The target is demethylmenaquinone methyltransferase, or possibly one domain of it. The binding site is made largely of loops, flanked by strands and helical segments, and it mixes hydrophobic and acidic side chains.

Target sequence: MKLHDRLFQATGMPDKSWWHALWPDPDGIVGELRIESGMTVVDLGCGDGYFTAAIARRLGPGRVIGLDLDPAMLEQAKAACDGNSNCDWLLGDAMELSRLIDSPVDYVWMANTFHGVPDKTALSKEVAAVLLPAARFAIVNWYPITREETLVLGQPRGPRTELRMSTEDTRAVVEPAGFRLERLVELPPYHYGAIFEKT

Starting binder, a nanobody: QVQLVESGGGLVQAGGSLRLSCAASGSIFRAITQGWYRQAPGKQRELVATINMQGETVYADSVKGRFTISRDNAKNTVYLQMNSLKPEDTAVYYCRHLLVQKGELNEYWGQGTQVTVSS

The two are predicted to dock like this:
């Protein structure tokens, strides 16, 4: 059994054509979620590096660590970030994040992979363990719209309806891990960003 | 509060046409998906047609080619043009909107309008 299939069954990277049609401006999305120059950021479940590259561009002297369980995804992410000298890469299981990260970080970014995590509070505790005091954990998630209603390029896209989470569902599993919701950001057409602060 | 008010239902002979309207009242909002559902006596409520922010539409197979969803954002109104009506289209038709308000997804339903198609 593949670890990716066990832990991140719904985190496989979507076909690039509809993903880019959904979000043509990843730099704008990264900006909305309060990533700041100089930060050290973990891109948790980075996939093909779509956001990793945008994060790297925003960080200036800061650094992004792209983490994914799938080595093929990391190869794509490295290629996407070619020309950026501030990217580091880890092949690993997000559920073991505190073992993989040596020094505390300023920000953990998790886009479009959180809904597939089997034990979301346990993962959030791993995130808390690697964050500096008062640092941030941001989750980009689909609103709980049915899959049949989330059309991109004329076709239903994204995870199965039963995996989708309301903002309250996300709060309920993250806050017990030592977080407080700081901000909700609307990411049209179908997503939200939830920024949590470590307490 | 957001309220949805349907109008345009009634009795019509098979083969006829009706146009339903769903007007939104209350605060200004962004609708992710707007649409129509229907419920015949003894049956579950079913999707008829939806339209999203980009104008993409979904139709139930039973109404494709006969029904058209449209909207007028200036009037906060969504329409369902129903042509070539059949007795099996008889149902209460409900307007539904999915909205984001203060970063939260909210679902709103109208009270329904009766459509009766006589043979």
């Amino acid at each position: 059994m593949k670890l990716h299939d066990r832990l991140f069954q719904a985190t496989g990277m979507p076909d690039k054509s509809w993903w880019h049609a959904l979000w043509p401006d990843p730099d704008g999305i990264v900006g909305e979620l309060r990533i700041e120059s100089g930060m050290t950021v973990v891109d948790l479940g980075c996939g093909d590096g779509y956001f990793t590259a945008a994060i790297a561009r925003r960080l200036g002297p800061g650094r992004v660590i792209g983490l994914d369980l799938d080595p093929a995804m990391l190869e794509q992410a490295k290629a996407a970030c070619d020309g950026n000298s501030n990217c580091d890469w880890l092949l690993g299981d997000a559920m073991e994040l505190s073992r993989l990260i040596d020094s505390p970080v300023d920000y953990v970014w998790m886009a479009n992979t959180f809904h597939g995590v089997p034990d979301k509070t346990a993962l959030s505790k791993e995130v808390a363990a690697v964050l500096l005091p008062a640092a941030r954990f941001a989750i980009v998630n689909w609103y709980p719209i049915t899959r049949e209603e989330t059309l991109v390029l004329g076709q239903p896209r994204g995870p199965r309806t039963e995996l989708r989470m309301s903002t309250e569902d996300t709060r309920a599993v993250v806050e017990p891990a030592g977080f407080r919701l700081e901000r909700l950001v609307e990411l049209p057409p179908y997503h939200y960003g939830a920024i949590f602060e470590k307490t | 509060q957001v309220q949805l008010v349907e109008s345009g239902g009634g009795l019509v002979q098979a083969g006829g046409s009706l146009r339903l309207s769903c007007a939104a009242s209350g605060s200004i909002f962004r609708a992710i998906t707007q649409g129509w559902y229907r419920q015949a006596p003894g049956k579950q409520r079913e999707l008829v047609a939806t339209i999203n922010m980009q104008g993409e539409t979904v139709y139930a197979d039973s109404v494709k080619g006969r029904f058209t969803i449209s909207r007028d954002n200036a009037k906060n109104t969504v329409y369902l043009q129903m042509n070539s009506l059949k007795p099996e289209d008889t149902a209460v038709y409900y307007c539904r909107h999915l909205l984001v308000q203060k970063g939260e997804l909210n679902e709103y339903w109208g009270q329904g309008t009766q459509v009766t198609v006589s043979s």

All structures and outcomes here are computed, and none is measured. Numbering runs sequentially along each chain, without an antibody scheme. The binder has 119 residues, so higher numbers always belong to the target.

At the start, the binder's CDR3 lies along target Y143, P144 and I145 and reaches T167, L184 and E186. CDR1 and CDR2 meet target L151, P189 and Y190, while binder R30 and R96 form salt bridges with target E186 and E149, respectively. Each step makes substitutions in the best binder so far, called the template, and is compared with it.

## Step 1: Positions 30, 56 and 105

Is the target predicted to be bound less tightly after R30N, E56T and L105V?

Result: Yes, less tightly, and the template stays. In CDR1, neutral N30 loses the salt bridge to target E186. In CDR2, the shorter T56 gives up packing on L151 and a hydrogen bond to the G154 backbone. V105 still meets Y143, P144 and I145, but nearby CDR3 contacts rearrange. Any of these changes could contribute.

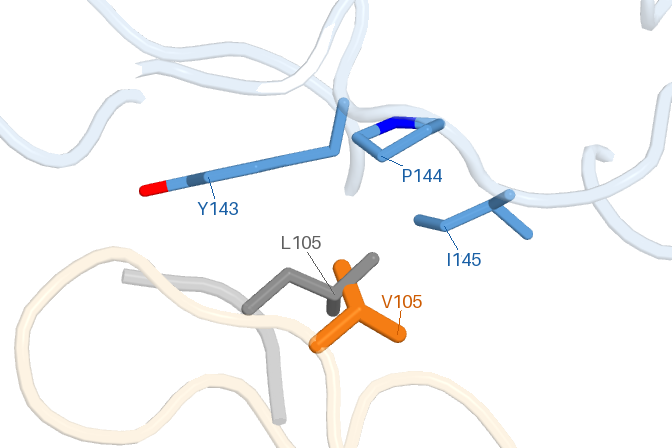
L105V beside target Y143, P144 and I145, with the old side chain gray, the new one orange and target residues blue. Throughout, dashed lines are the polar contacts of just the one model drawn; the discussion ignores those that don't recur across predictions.

## Step 2: Positions 32, 102 and 105

Judge the I32L, K102L, L105F variant: does predicted binding drop?

Result: Yes, sharply, so it is set aside. In the template, I32 rests on target I145 and Y190, K102 grazes L184 and E186, and L105 lies against Y143, P144 and I145. The variant has no reliable bound structure, so contacts cannot show which substitution is responsible.

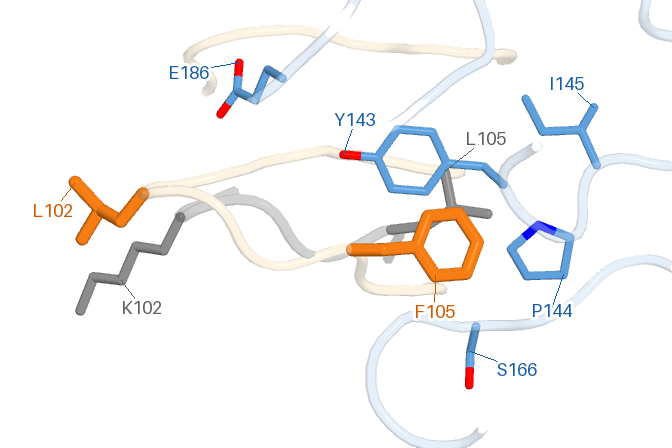
L105F and K102L with target Y143, P144, I145, S166 and E186.

## Step 3: Position 103

Is G103A worth making?

Result: Probably, yes. A gain in binding is predicted, and A103 enters the template. This CDR3 position keeps its backbone hydrogen bonds to target Y143 and E186, while the new methyl group packs against L184. Alanine seems to add hydrophobic contact without displacing the backbone, and it may also stiffen the loop.

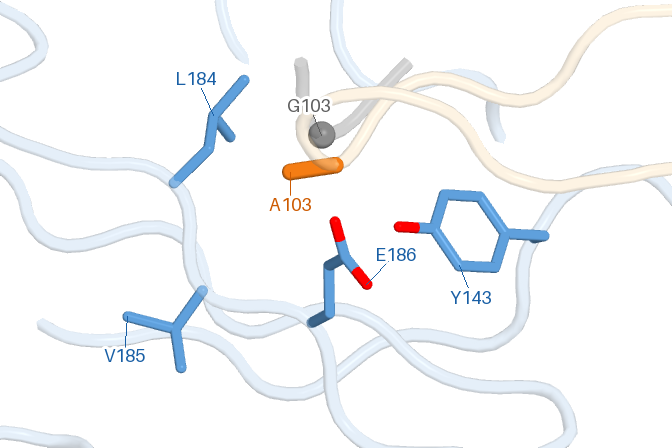
G103A with target Y143, L184, V185 and E186.

## Step 4: Position 33

Is the T33I variant predicted to be better, worse or tied?

Result: Better, and I33 is carried forward. In the template, T33 of CDR1 only brushes target E149, whereas isoleucine packs against it. Binder Y37 also gains a hydrogen bond to E149, and L47 and T50 close in on it. A glutamate has a nonpolar stem as well as a charged tip, and isoleucine probably helps seat that stem against the binder.

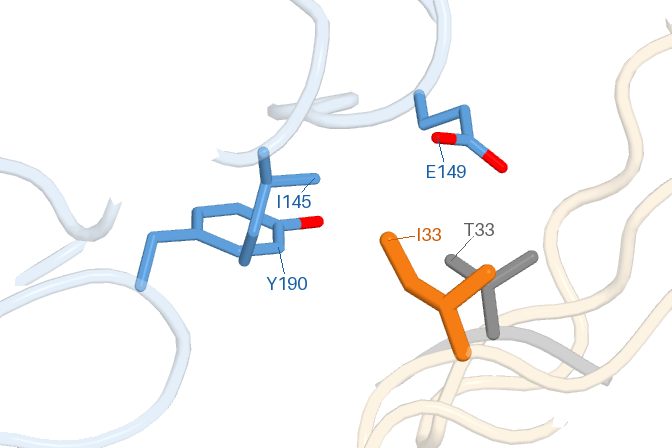
T33I with target I145, E149 and Y190.

## Step 5: Positions 33, 53 and 96

Do I33T, M53S and R96T leave the target bound more firmly in the prediction than the template does?

Result: No, far less firmly, and none is kept. No dependable binding position emerges. The substitutions undo the isoleucine packing on target E149, remove the arginine paired with it, and shorten M53, which only grazes P189. Weakening two partners of E149 at once is a plausible cause.

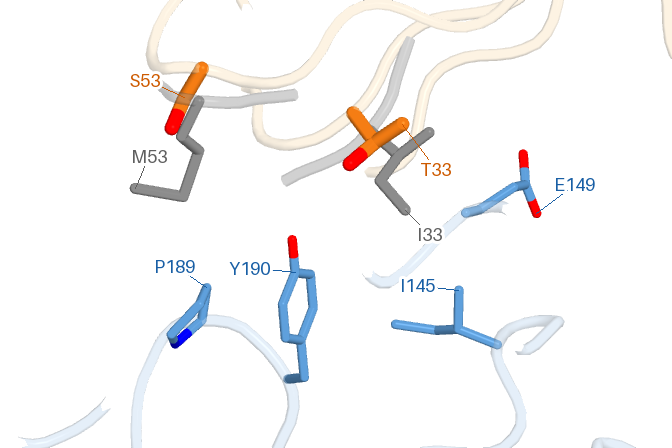
I33T and M53S, laid onto the template's pose, with target I145, E149, P189 and Y190.

## Step 6: Position 105

If we make L105T, do we lose predicted affinity?

Result: Yes, a great deal, so leucine stays. L105 spans target Y143, P144 and I145, but threonine reaches only Y143. Binder A103 also loses its hydrogen bond to Y143, and L47 and T50 leave E149. A short, polar side chain appears to cover this hydrophobic patch poorly.

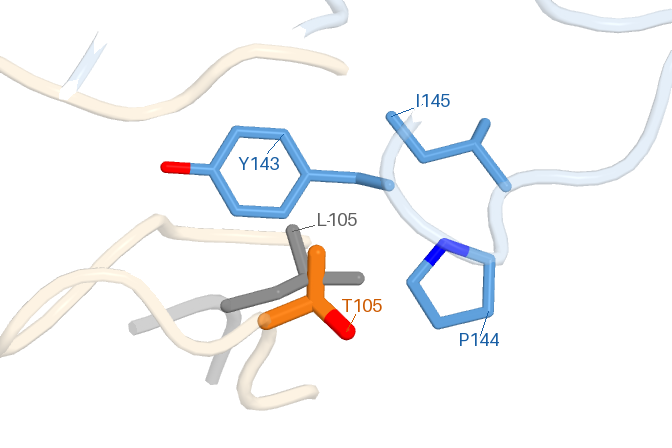
L105T with target Y143, P144 and I145.

## Step 7: Positions 50, 96 and 104

Is the target predicted to be bound less tightly after T50L, R96Q and E104D?

Result: Yes, much less tightly, and the template is unchanged. T50 and R96 both engage target E149 in the template, while E104 hydrogen-bonds to T167 and rests on L184. Glutamine lacks arginine's charge, leucine is bulkier than threonine, and aspartate has less reach than glutamate. With no trustworthy complex for the variant, these effects cannot be separated.

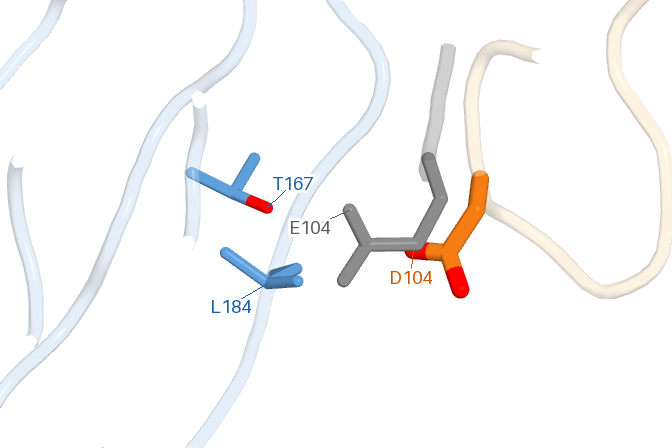
E104D, laid onto the template's pose, with target T167 and L184.

## Step 8: Positions 50, 57 and 58

Judge the CDR2 variant T50H, T57L, V58M: does predicted binding drop?

Result: Yes, it drops, and the variant is discarded. H50 hardly reaches target E149, where threonine packs, and binder L47 loses that contact too. L57 gives up a faint touch on L151, while M58 packs on L151 as valine does. Looser packing around E149 may explain the decline, though no substitution is isolated.

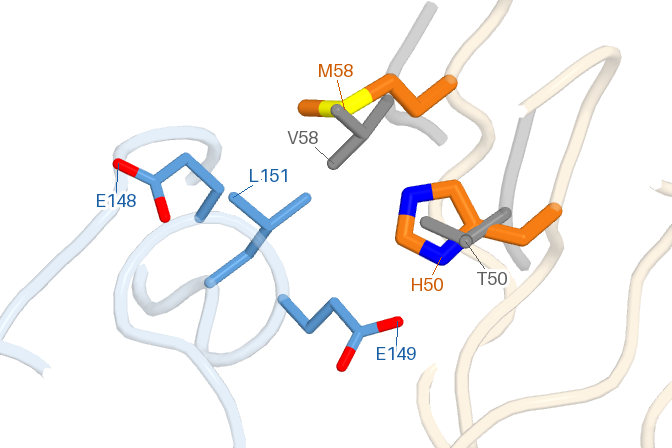
V58M and T50H with target E148, E149 and L151.

## Step 9: Position 101

Is Q101N worth making?

Result: Probably not, since binding is predicted to fall. Q101 stays. It only skims target E186, and the shorter asparagine makes no lasting contact. However, binder A103 loses its backbone hydrogen bond to E186, and L47 leaves E149. Position 101 may therefore matter through the shape of CDR3.

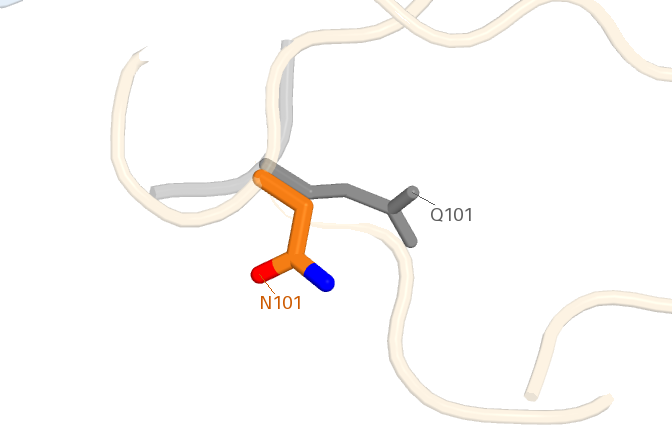
Q101N, with no target residue close enough to be drawn.

## Step 10: Position 104

Is the E104Q variant predicted to be better, worse or tied?

Result: Tied, so the template keeps E104. Glutamine preserves the hydrogen bond to target T167, although the packing on T167 and L184 fades. The negative charge seems dispensable when a side chain of similar length can still form that bond.

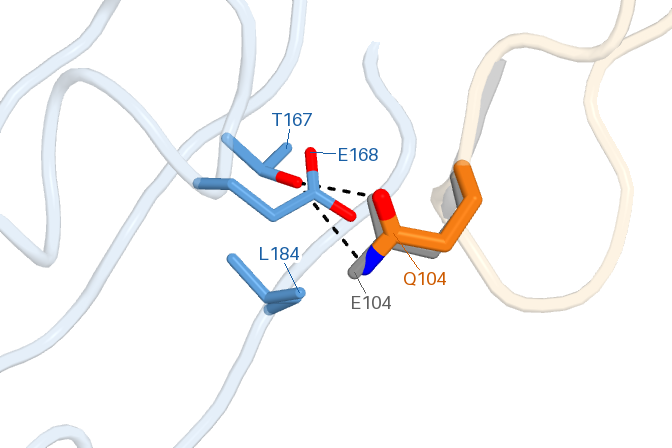
E104Q with target T167, E168 and L184.

## Step 11: Position 105

Does L105V alone leave the target bound more firmly in the prediction than the template does?

Result: No, less firmly, and it is not adopted. Valine holds target Y143 but loses P144 and I145. Binder Y37, L47 and T50 all release E149, while Q54 gains a hydrogen bond to Y190. The decline is milder than with the similarly sized threonine, suggesting that nonpolar character and leucine's reach both count.

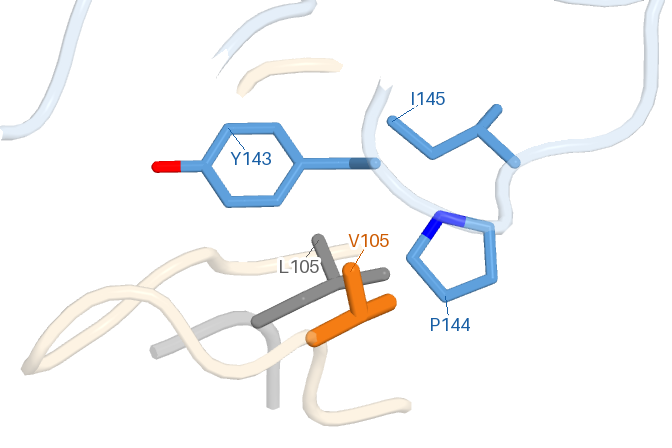
L105V with target Y143, P144 and I145.

## Step 12: Positions 29, 58 and 107

If we make F29S, V58Y and E107R, do we lose predicted affinity?

Result: No, we gain it, and all three join the template. Position 29 has no lasting target contact before or after. Y58 packs on target E148, whereas valine packs on L151. R107 hydrogen-bonds to the P144 backbone, where E107 has no steady partner, and binder I33 adds contact with Y190. Exchanging a negative charge for a positive one may also suit this acidic site, but the credit belongs to the set.

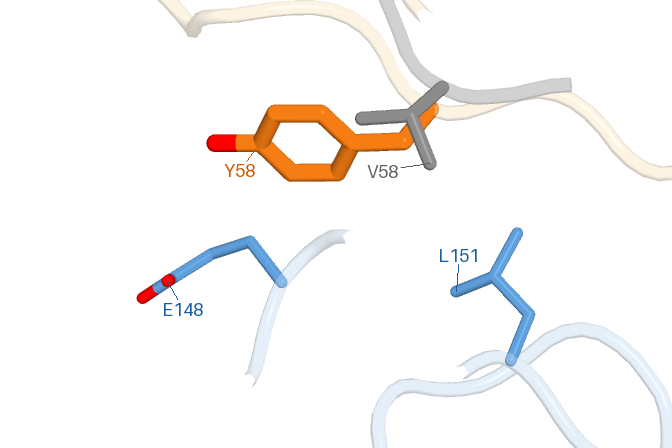
V58Y with target E148 and L151.

## Step 13: Position 105

Is the target predicted to be bound less tightly after L105F?

Result: Yes, far less tightly, so L105 remains. Phenylalanine still touches target Y143, P144 and I145, and the only loss is binder E104's packing on T167. The contacts do not explain so large a fall. Together with threonine and valine, the ring's result suggests that this patch favors leucine's particular size and shape.

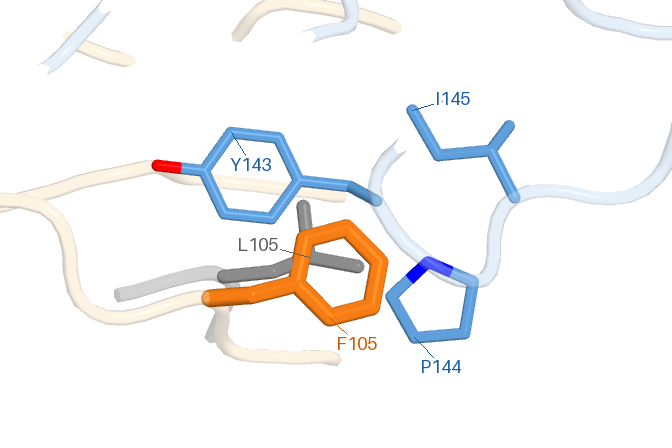
L105F with target Y143, P144 and I145.

## Step 14: Position 52

Judge the N52G variant: does predicted binding drop?

Result: Yes, it drops, and N52 is retained. Glycine has no side chain to hydrogen-bond with target Y190. Binder I33 also leaves Y190, and E56 loses its bonds to the backbone of L153 and G154. The asparagine probably both grips the target and steadies CDR2.

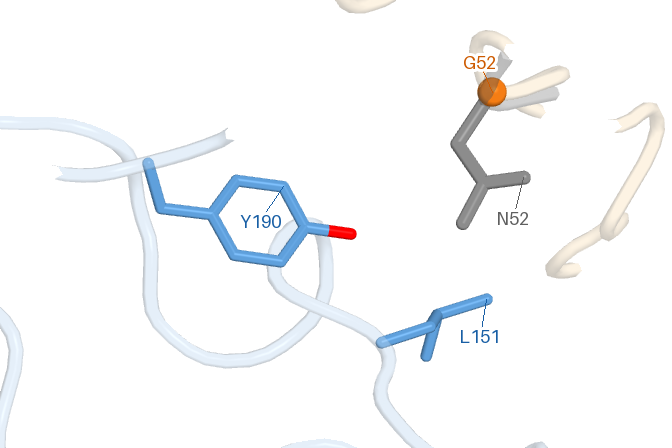
N52G with target L151 and Y190.

## Step 15: Positions 33, 96 and 107

Are I33F, R96D and R107D worth making together?

Result: Probably not. Binding is predicted to fall steeply, with no credible bound arrangement, and the template stands. Aspartate replaces both the arginine paired with target E149 and the one bonded to the P144 backbone. A ring also replaces the isoleucine lying against E149 and Y190. Charge repulsion and crowding are both plausible causes.

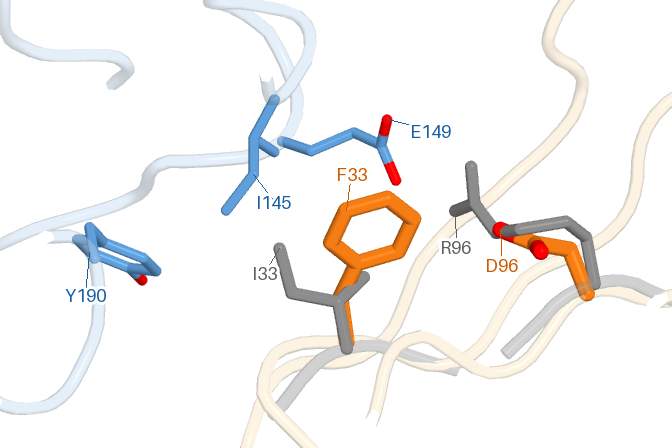
I33F and R96D, laid onto the template's pose, with target I145, E149 and Y190.

## Step 16: Position 103

Is the A103W variant predicted to be better, worse or tied?

Result: Much worse, so alanine stays. Tryptophan keeps the packing on target L184 and V185 and adds E186, but the backbone trades its hydrogen bonds with Y143 and E186 for a bond to T167. Binder L47 and T50 leave E149, and Y58 leaves E148. Despite new contacts elsewhere, the large ring seems to push the binder out of register.

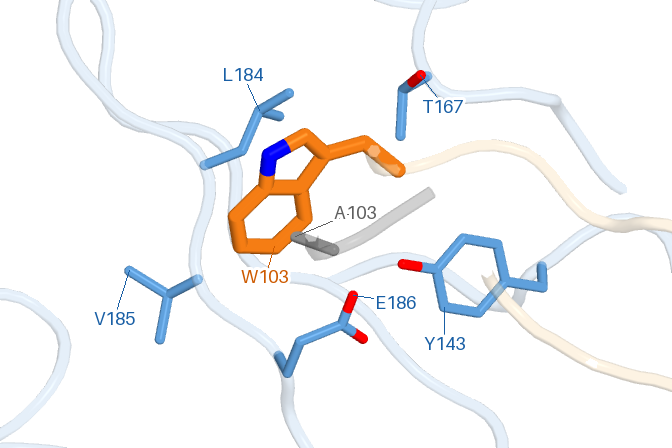
A103W with target Y143, T167, L184, V185 and E186.

## Step 17: Positions 96, 98 and 104

Do the CDR3 substitutions R96I, L98F and E104I leave the target bound more firmly in the prediction than the template does?

Result: No, less firmly, and they are dropped. I96 loses the salt bridge to target E149, and I104 loses the hydrogen bond to T167. F98 keeps leucine's contact with I145 and extends to E149, while binder E56 and Y58 gain packing. The added packing apparently fails to repay the lost polar bonds, though the complex still forms in the model without R96.

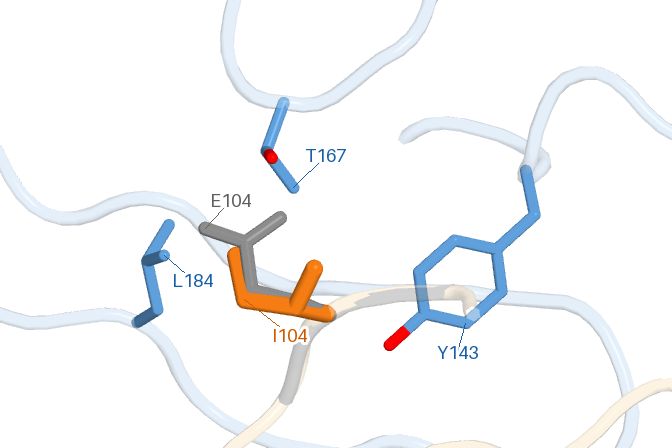
E104I with target Y143, T167 and L184.

## Step 18: Position 103

If we make A103F, do we lose predicted affinity?

Result: Yes, heavily, and the template keeps A103. Like tryptophan, phenylalanine packs on target L184, V185 and E186, while the backbone bonds to T167 instead of Y143 and E186. Binder L47, T50 and Y58 again lose their hold on E149 and E148. This position appears to have room for a methyl group but too little for a ring.

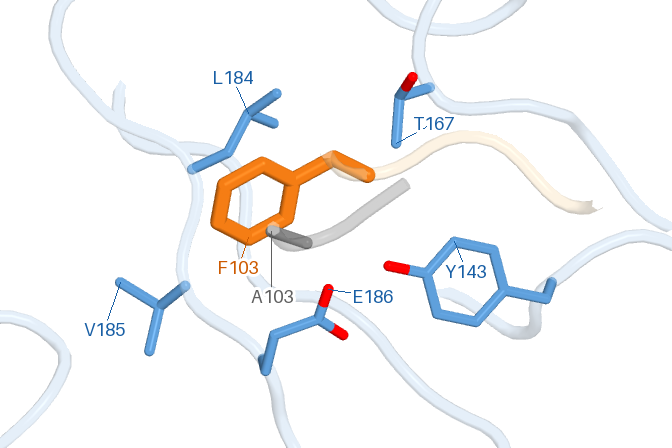
A103F with target Y143, T167, L184, V185 and E186.

## What the target asks of a binder

The best design overall is the template from step 12, carrying F29S, T33I, V58Y, G103A and E107R. It is predicted to bind far better than the start, and its interface is modelled with confidence.

Final sequence: QVQLVESGGGLVQAGGSLRLSCAASGSISRAIIQGWYRQAPGKQRELVATINMQGETYYADSVKGRFTISRDNAKNTVYLQMNSLKPEDTAVYYCRHLLVQKAELNRYWGQGTQVTVSS

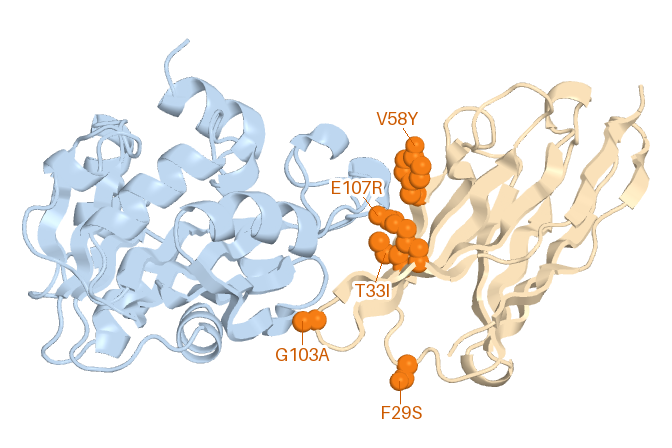
The final complex, with the target pale blue, the binder pale orange and the side chains that differ from the start as orange spheres.

In CDR3, the predictions favor leucine at 105 against target Y143, P144 and I145, supported by hydrophobic L98 and V100. They favor alanine at 103, packing on L184 and V185 while its backbone bonds to Y143 and E186. Glutamine is preferred to asparagine at 101, and either glutamate or glutamine serves at 104 to reach T167.

Around target E149, they favor an enclosure of binder I33, Y37, L47 and T50, with R96 supplying the opposite charge. Every variant lacking R96 fares worse, although each carries other substitutions too. N52 provides a useful hydrogen bond to target Y190. R30 on E186, E56 on the L153 and G154 backbone, Y58 on E148 and R107 on P144 complete the interface, with none tested alone.

The predictions argue against aromatic rings at 103 or 105, shorter side chains at 105, glycine at 52, and combinations that strip E149 of its partners. They favor added bulk where it leaves the existing backbone bonds and neighboring contacts in place.